# Designing a minibinder against an Actinomycetes sigma factor

The target is an RNA polymerase sigma factor from Actinomycetes.

Target sequence: MTQTEPTDQELWAAVAAGDEAAFGTLFDRHSRAVYNHAFRLCGSWSVAEDITQATFLVAWRRRGTARLAHGTALPWLLVVAGNHARTEWRSARRRRALLGRLPAERGPDPADDVAGRLDDERAMGRILAAVRRLPRAEREAVALCLWSGVGYAEAAAALGVTEVAVRSRVSRARARLAALLGPDAEEEDR

Starting binder: SDGKALKILFELYFKIIEMYGIKPDKFKEIIEKFIKKPQEPKELFKDIFEFFKKYLKKNPKLAEEFFLLFLGSLLIDIGFDEAMELYEKYKKEL

Backbone model:
Amino acid sequence: MTQTEPTDQELWAAVAAGDEAAFGTLFDRHSRAVYNHAFRLCGSWSVAEDITQATFLVAWRRRGTARLAHGTALPWLLVVAGNHARTEWRSARRRRALLGRLPAERGPDPADDVAGRLDDERAMGRILAAVRRLPRAEREAVALCLWSGVGYAEAAAALGVTEVAVRSRVSRARARLAALLGPDAEEEDR
Amino acid sequence: SDGKALKILFELYFKIIEMYGIKPDKFKEIIEKFIKKPQEPKELFKDIFEFFKKYLKKNPKLAEEFFLLFLGSLLIDIGFDEAMELYEKYKKEL
Repeated sequence: MTQTEPTDQELWAAVAAGDEAAFGTLFDRHSRAVYNHAFRLCGSWSVAEDITQATFLVAWRRRGTARLAHGTALPWLLVVAGNHARTEWRSARRRRALLGRLPAERGPDPADDVAGRLDDERAMGRILAAVRRLPRAEREAVALCLWSGVGYAEAAAALGVTEVAVRSRVSRARARLAALLGPDAEEEDR
Repeated sequence: SDGKALKILFELYFKIIEMYGIKPDKFKEIIEKFIKKPQEPKELFKDIFEFFKKYLKKNPKLAEEFFLLFLGSLLIDIGFDEAMELYEKYKKEL
């Protein structure tokens, strides 16, 4: 199969010059991966949609200054999404608390996509809940490296840490997740 | 990595075996074989599924507990898409 599609580097150069069509191509190429990553971190597909849009707004705003490590935008986009996952979740909770009286909204339609179906499965829901109990750095490393397939060097560059730190975070995250799969933790006290 | 996660997972599988009164001997053999000559994670998890398969067909509560642990094991040791593919495959074999 011939490769006639532009590379991320080519798209990013056009985007830096203000090319909105190139940005649309970049969005079409990566938005599903960004969405799935955000959903794995936050557990809500509606919040994952918001995070995805926020991520690409940041990409557009930084179009003249952000550099692509290793020639692909995806690791950087996933790190930006991870930063938004924490912020959006806090903002949504704060807005609910302040407004207080908003009626309960219907959840997403289960037939809409794979991420919505994952919310309905008991096993996956428990595993994603365990992921959210990890320390933030460990949760981010496992989502990037194990689940999104980002190499350790690319993850390190995107996160601004060493490869040794990434490997350590992944190793600890794997052990903590395994421990959380045991019998109901009686976590207790508050 | 250093195998800490797999050790914890093996202990959890042994807990399920004990809870449901399953003889552990053949499962111990699977674990000992892996320790002596490590194989690819998907081959290890294939052997684990085959060990549990006949018990899973007979007991829905065991199957529910097994598949939570099994999916988590795959996600810890294999990439997300491949883990989901194997999980779906093995659930259908039941």

All structures here are computer models, and every effect on binding is predicted from them rather than measured.

## Helices 1 and 4 along the target's last helix

The first trial is L12M+G72F. In the starting binder, L12 rests on target G182, while G72 only grazes target I127 and L181. Introducing the pair is predicted to lower binding sharply, and no reliable bound structure emerges. A glycine that already reaches the target may leave no room for a phenyl ring, though the methionine could also contribute. The start remains the working design.

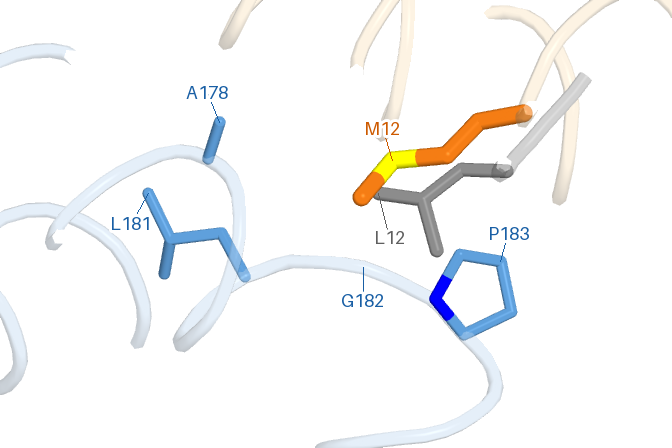
L12M near target A178, L181, G182 and P183, with the old side chain in gray, the new one in orange and target residues in blue. These views use one predicted model apiece and draw its polar contacts as dashes; a bond that most other predictions lack is treated as absent in the text.

Next is I8L+D77S. Binder I8 lies against target A175 and A178, and binder D77 forms a salt bridge with target R174. Under these changes the modelled interface becomes weaker, so neither is kept. The variant's placement is uncertain. Leucine branches differently from isoleucine and serine cannot form a salt bridge, but the trial doesn't show whether either difference is the cause.

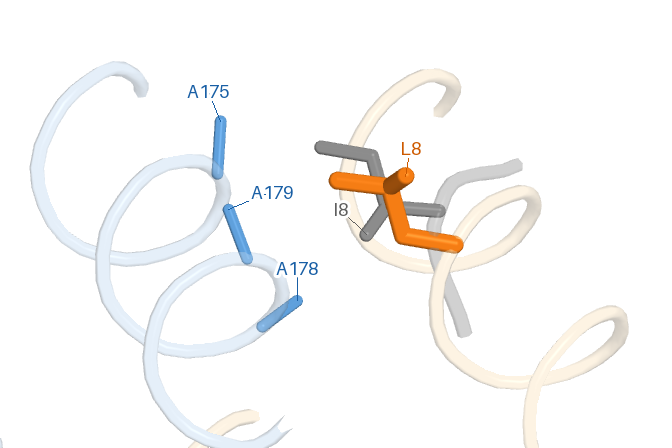
I8L beside target A175, A178 and A179.

L68V+L69V+D77Q falls entirely on the binder's helix 4. L68 touches target A123, R126 and I127, L69 touches target L181, and D77 pairs with target R174. Incorporating all three is predicted to boost affinity greatly, and this becomes the working design. V68 keeps A123 and R126, V69 only brushes L181, Q77 has no lasting partner, and binder K4 now reaches target A175. The contacts don't explain the gain, since the changed positions all touch less than before. Still, the D77 salt bridge appears dispensable.

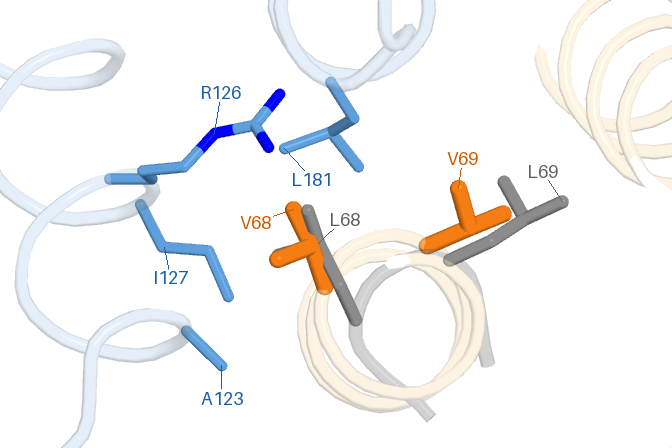
L68V+L69V with target A123, R126, I127 and L181.

L12F+L75F turns two leucines aromatic. In the working design, L12 covers target L181 and G182, and L75 sits against target I127 and W147, with a backbone hydrogen bond to W147. It would seem that the pair leaves predicted affinity far lower, so both leucines stay. The variant has no dependable binding mode. Phenylalanine is hydrophobic too, but its rigid ring may be too bulky for at least one site.

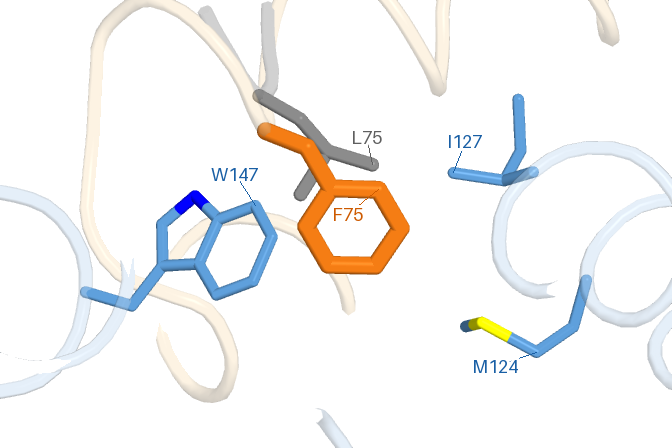
L75F next to target M124, I127 and W147.

Then comes I76V+E88I. Binder I76 contacts target R174, L177 and A178 and makes a backbone hydrogen bond to R174, while E88, on the binder's helix 5, has no regular partner. Introducing these changes is expected to lower binding greatly, and they are dropped. V76 retains the hydrogen bond and its contacts with R174 and L177 but loses A178, and I88 merely skims target R117. Valine is one carbon shorter than isoleucine, so a packing gap is plausible, although I88 may share the blame.

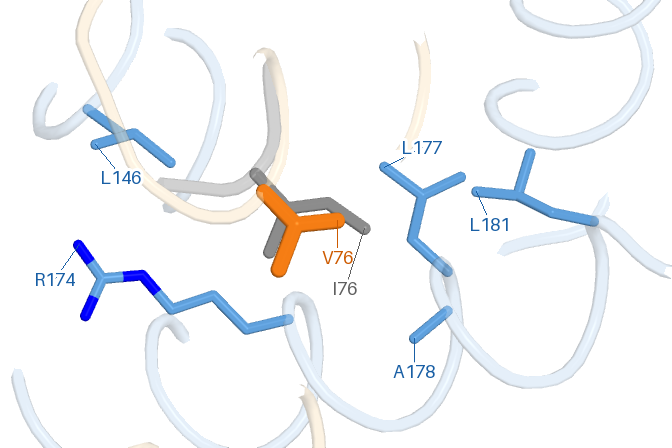
I76V among target L146, R174, L177, A178 and L181.

## The hydrophobic center and its charged rim

In V68Y+E88K, the outgoing valine touches target A123 and R126, and the glutamate again has no steady contact. Under this pair the interface is predicted to become stronger, and both changes join the working design.

Y68 spans target R126, I127 and L181, and K88 forms a salt bridge with target D120. Elsewhere, binder D81 pairs with target R40 and binder D2 meets target R174. Binder L75 picks up target M124, which binder L71 and M84 release. The tyrosine probably helps by bridging two target helices, and the lysine by offering D120 an opposite charge, but their shares can't be separated.

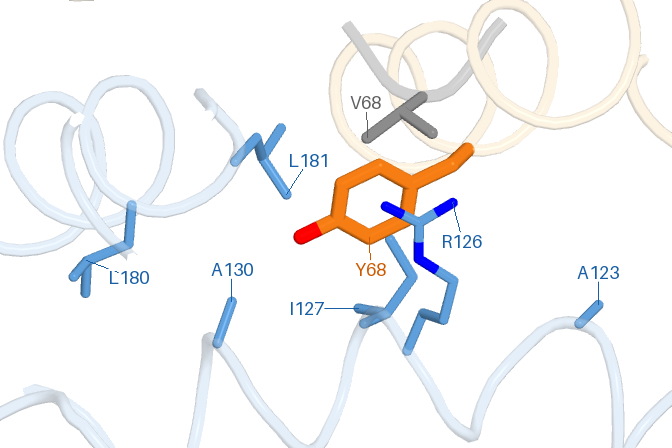
V68Y with target A123, R126, I127, A130, L180 and L181.

A5T+L12S+L75R makes three binder positions more polar. A5 rests on target R174, L12 on target L181 and G182, and L75 on target M124, I127 and W147. Incorporating the set is predicted to reduce affinity steeply, so it is set aside. No convincing complex results. Arginine at 75 would bring a charge into a greasy patch, and serine at 12 would give up most of leucine's packing surface, so either could be responsible.

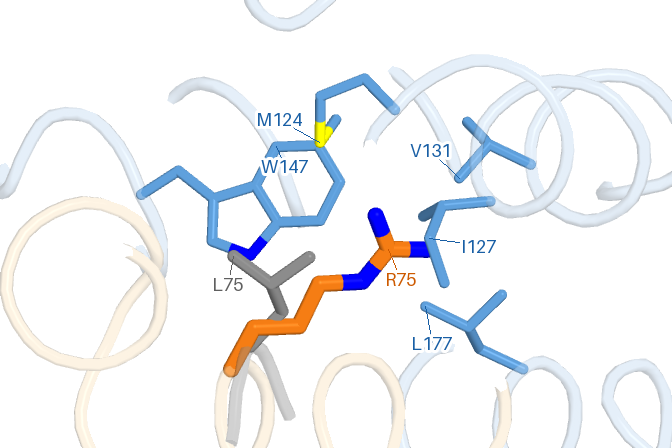
L75R laid onto the working design's pose, with target M124, I127, V131, W147 and L177.

The next trial is D2Q+L71W+K88Y. Binder D2 and K88 form salt bridges with target R174 and D120 respectively, and binder L71 fits against target A123 and I127. The prediction is that this combination leaves affinity much lower, and the working design stands. The variant's contacts are too uncertain to read. Neither new residue at 2 or 88 carries a charge for pairing, and tryptophan may overfill a space that suits leucine.

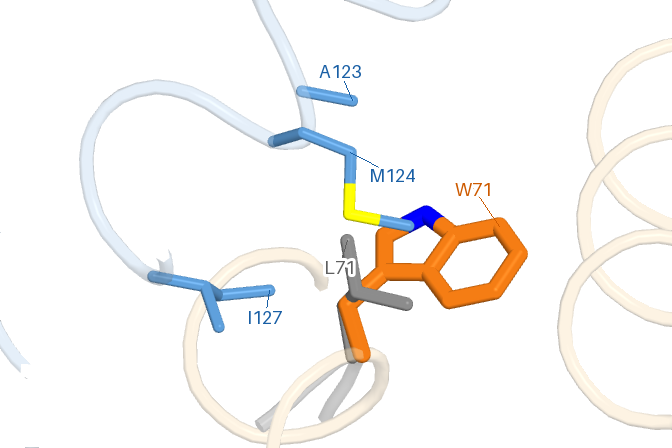
L71W beside target A123, M124 and I127.

A5V+E64W+V69F enlarges three binder side chains. A5 touches target R174, while E64 and V69 make only glancing contact with target R126 and L181. Introducing them is predicted to lower binding by a wide margin, and none is kept. The binder no longer settles into a clear position. One reading is that a light contact doesn't necessarily mean there is room for an aromatic ring.

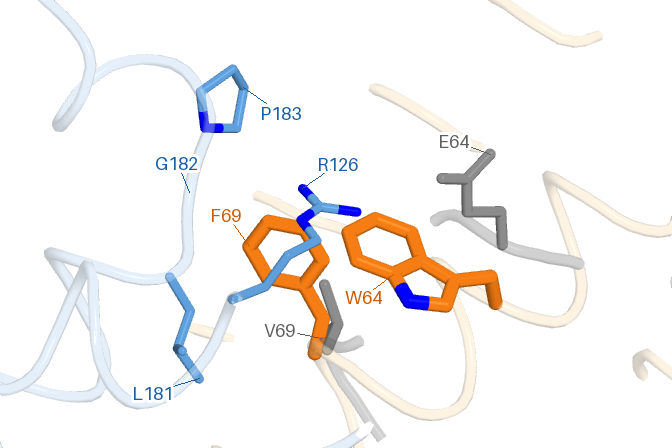
E64W+V69F laid onto the working design's pose, near target R126, L181, G182 and P183.

With Y68M+D81E, the binder changes the tyrosine lying across target R126, I127 and L181 and the aspartate paired with target R40. Under these changes the computed interface becomes much weaker, so Y68 and D81 stay. M68 holds R126 and I127 but misses L181. E81 loses the salt bridge and just grazes target N36. Both losses could matter, and the second suggests that pairing with R40 depends on side-chain length as well as charge.

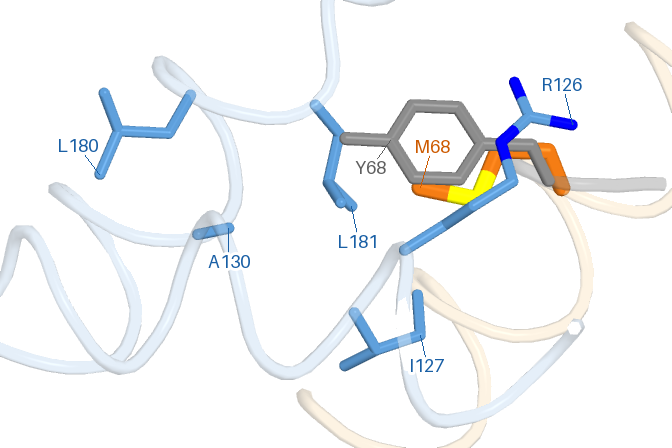
Y68M with target R126, I127, A130, L180 and L181.

## The surface around target R174 and W147

L71V+I76R alters two hydrophobic residues on the binder's helix 4. L71 contacts target A123 and I127, and I76 nestles against target R174, L177 and A178. Incorporating the pair is expected to reduce affinity severely, and it is discarded. There is no trustworthy pose to inspect. Arginine would put a long, positive side chain into a largely nonpolar site beside R174, which seems costly, and the shorter V71 may lose packing too.

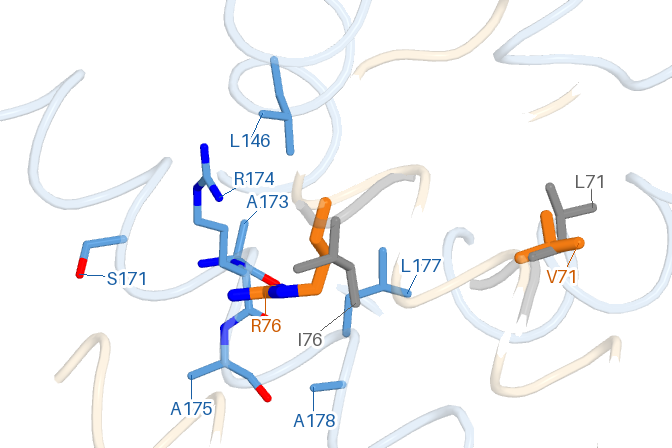
L71V+I76R laid onto the working design's pose, with target residues including L146, R174, L177 and A178.

K15E+I76G+F80Q involves three binder helices. K15 pairs with target D184, I76 occupies its site at target R174, L177 and A178, and F80 lies among target F39, R40, M124 and W147. It would seem that these changes leave predicted affinity far lower, so none carries forward. The bound arrangement is unresolved. The likely trouble is that two hydrophobic anchors disappear while an attraction to D184 turns into a possible repulsion. Glycine may also loosen the helix.

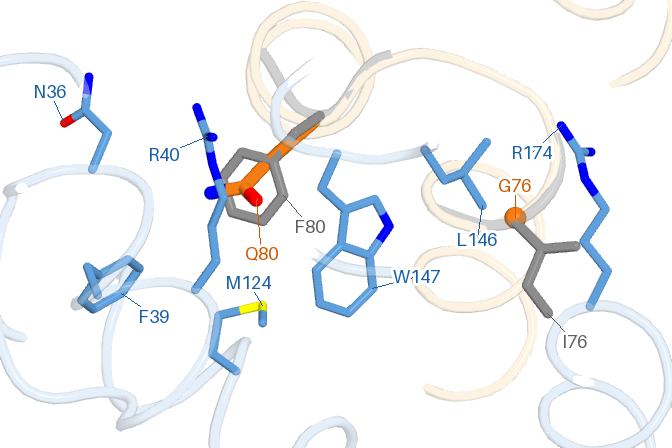
I76G+F80Q laid onto the working design's pose, with target residues including F39, R40, M124, W147 and R174.

In A5Q+E65Y, the binder's alanine starts against target R174 and its glutamate in a salt bridge with target R126. Introducing the pair is predicted to lower binding, and the working design is unchanged. Q5 still touches R174, although binder D2 stops packing there. Y65 contacts target P183, as does binder M19. Those additions probably don't repay the lost bridge to R126.

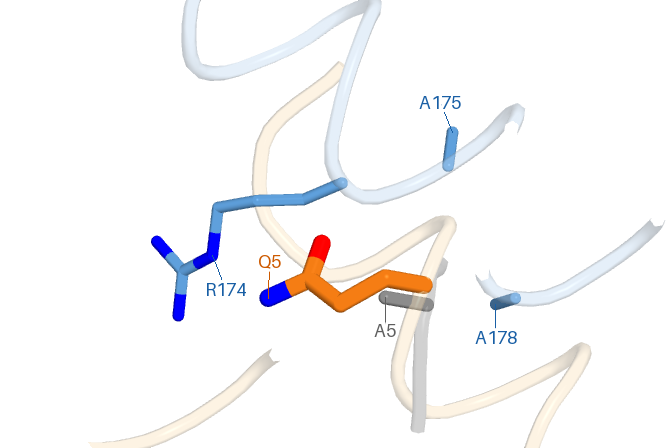
A5Q near target R174, A175 and A178.

A5E+V69L changes the same alanine at target R174 and returns binder V69, which just brushes target L181, to the starting leucine. Under this pair the modelled interface becomes stronger, making it the working design.

E5 both lies against R174 and forms a salt bridge with it, while binder D2 again gives up its packing there. L69 makes fuller contact with L181. Charge pairing and a snugger fit are both plausible contributors. The return of leucine also shows why L69V shouldn't be credited just because it once belonged to a successful set.

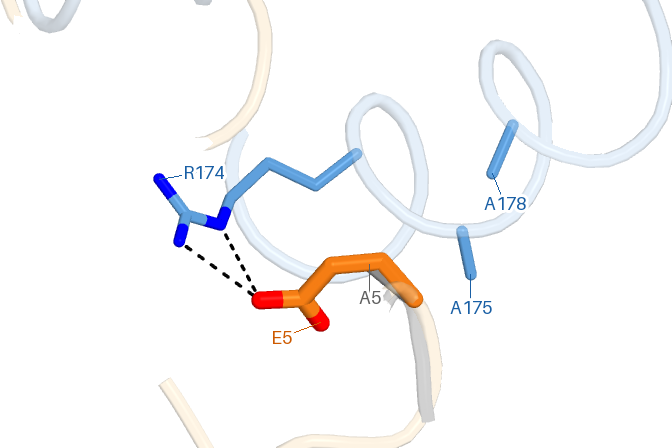
A5E near target R174, A175 and A178.

Next is E65D+L75K. Binder E65 pairs with target R126, and binder L75 covers target M124, I127 and W147. Incorporating these changes is predicted to reduce affinity heavily, so both are left behind. The variant cannot be placed with confidence. As with arginine, burying lysine at 75 is probably unfavorable, and the shorter aspartate may struggle to reach R126.

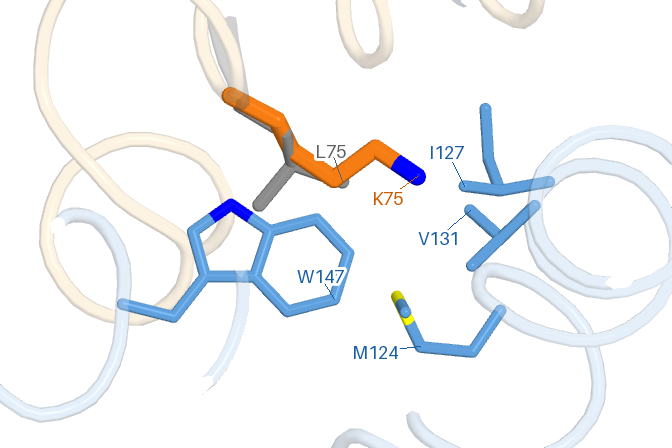
L75K laid onto the working design's pose, with target M124, I127, V131 and W147.

## Contacts across binder helices 1, 4 and 5

L9S+L12V+Y87F trims three binder side chains. L9 touches target A178, L12 touches target L181 and G182, and Y87 touches target A123. The set appears to leave computed affinity much lower and is not kept.

S9 has no stable contact and V12 keeps only G182, whereas F87 still meets A123. Binder E5 loses target R174, binder I8 loses target A175, and binder M19 gains target P183. The binder's K7 also comes up against R174, bringing like charges together. This suggests that L9 and L12 help seat helix 1, which shifts when they shrink.

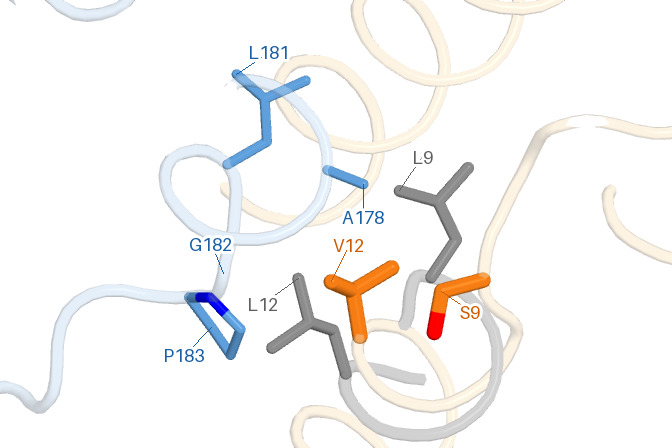
L9S+L12V with target A178, L181, G182 and P183.

Y68E+I76V revisits the binder tyrosine on target R126, I127 and L181 and the isoleucine on target R174, L177 and A178. Introducing the pair is expected to lower binding sharply, and the working design stays.

E68 touches only R126, forming a salt bridge as binder E65 loses its own. V76 makes a backbone hydrogen bond to R174 but once more misses A178. Binder L71 and L75 also lose target I127 and M124 respectively. The new bridge seems merely to replace an existing one, at the cost of hydrophobic packing.

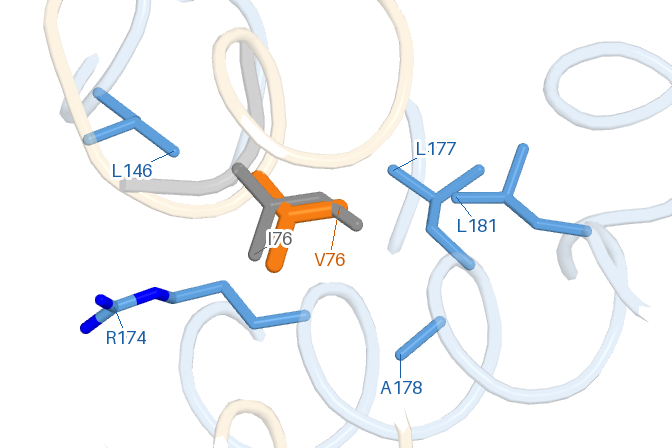
I76V with target L146, R174, L177, A178 and L181.

D81Q+K88R changes the helix 5 residues that form salt bridges with target R40 and D120. Under this pair the predicted interface becomes weaker, so neither is adopted. Binder R88 still pairs with D120, but binder Q81 has no persistent contact. Losing the negative charge opposite R40 is the likelier cause, though a cost from arginine can't be excluded.

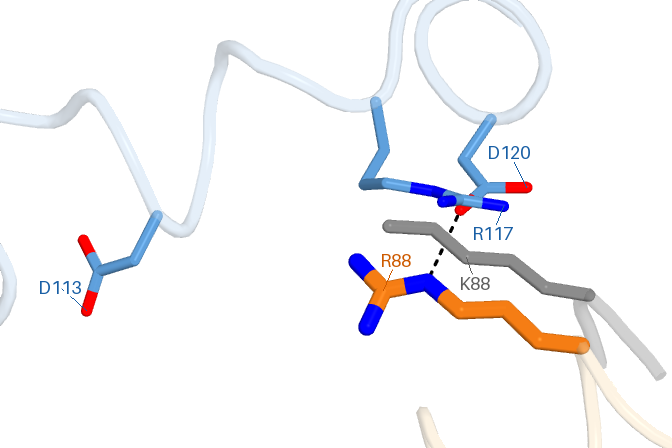
K88R near target D113, R117 and D120.

## What the target wants across the interface

The best design overall is the one produced by A5E+V69L. It differs from the start by A5E+L68Y+D77Q+E88K, is predicted to bind far better, and has a confidently modelled interface.

Final binder: SDGKELKILFELYFKIIEMYGIKPDKFKEIIEKFIKKPQEPKELFKDIFEFFKKYLKKNPKLAEEFFYLFLGSLLIQIGFDEAMELYKKYKKEL

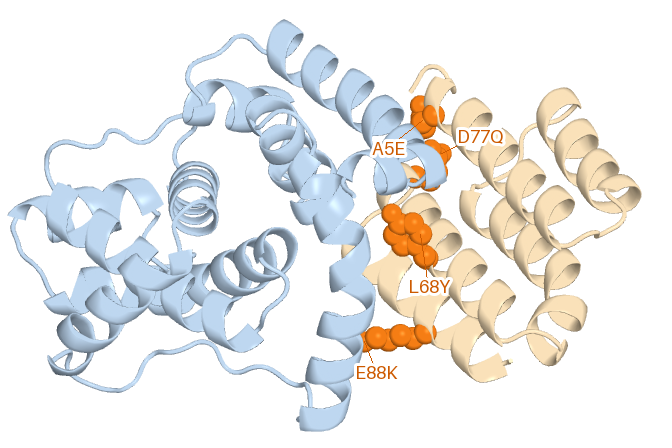
The whole final complex, with the target in pale blue, the binder in pale orange and the side chains that differ from the start as orange spheres.

The predictions favor a closely fitted hydrophobic center on the binder's helix 4. That means leucines at 71 and 75 for the surface formed by target A123, M124, I127 and W147, and isoleucine at 76, which reaches target A178 where valine does not. Tyrosine at 68 spans target I127 and L181, with L69 alongside. On one flank, binder I8, L9 and L12 seat helix 1 along the target from A175 to G182. On the other, the ring of binder F80 lies against target F39, R40, M124 and W147.

Around that center, the predictions favor complementary charges of suitable length. Binder E5, E65 and D81 face target R174, R126 and R40, while binder K15 and K88 face target D184 and D120. Position 77 can be neutral.

The variants predicted to fare worst put charges into the hydrophobic center, shorten its anchors or those of helix 1, or add aromatic rings at binder positions 12, 69, 71, 72 or 75. Every trial combines changes, so these are patterns to avoid rather than verdicts on single residues. Overall, the models favor preserving the central packing and adding charge pairs at its rim.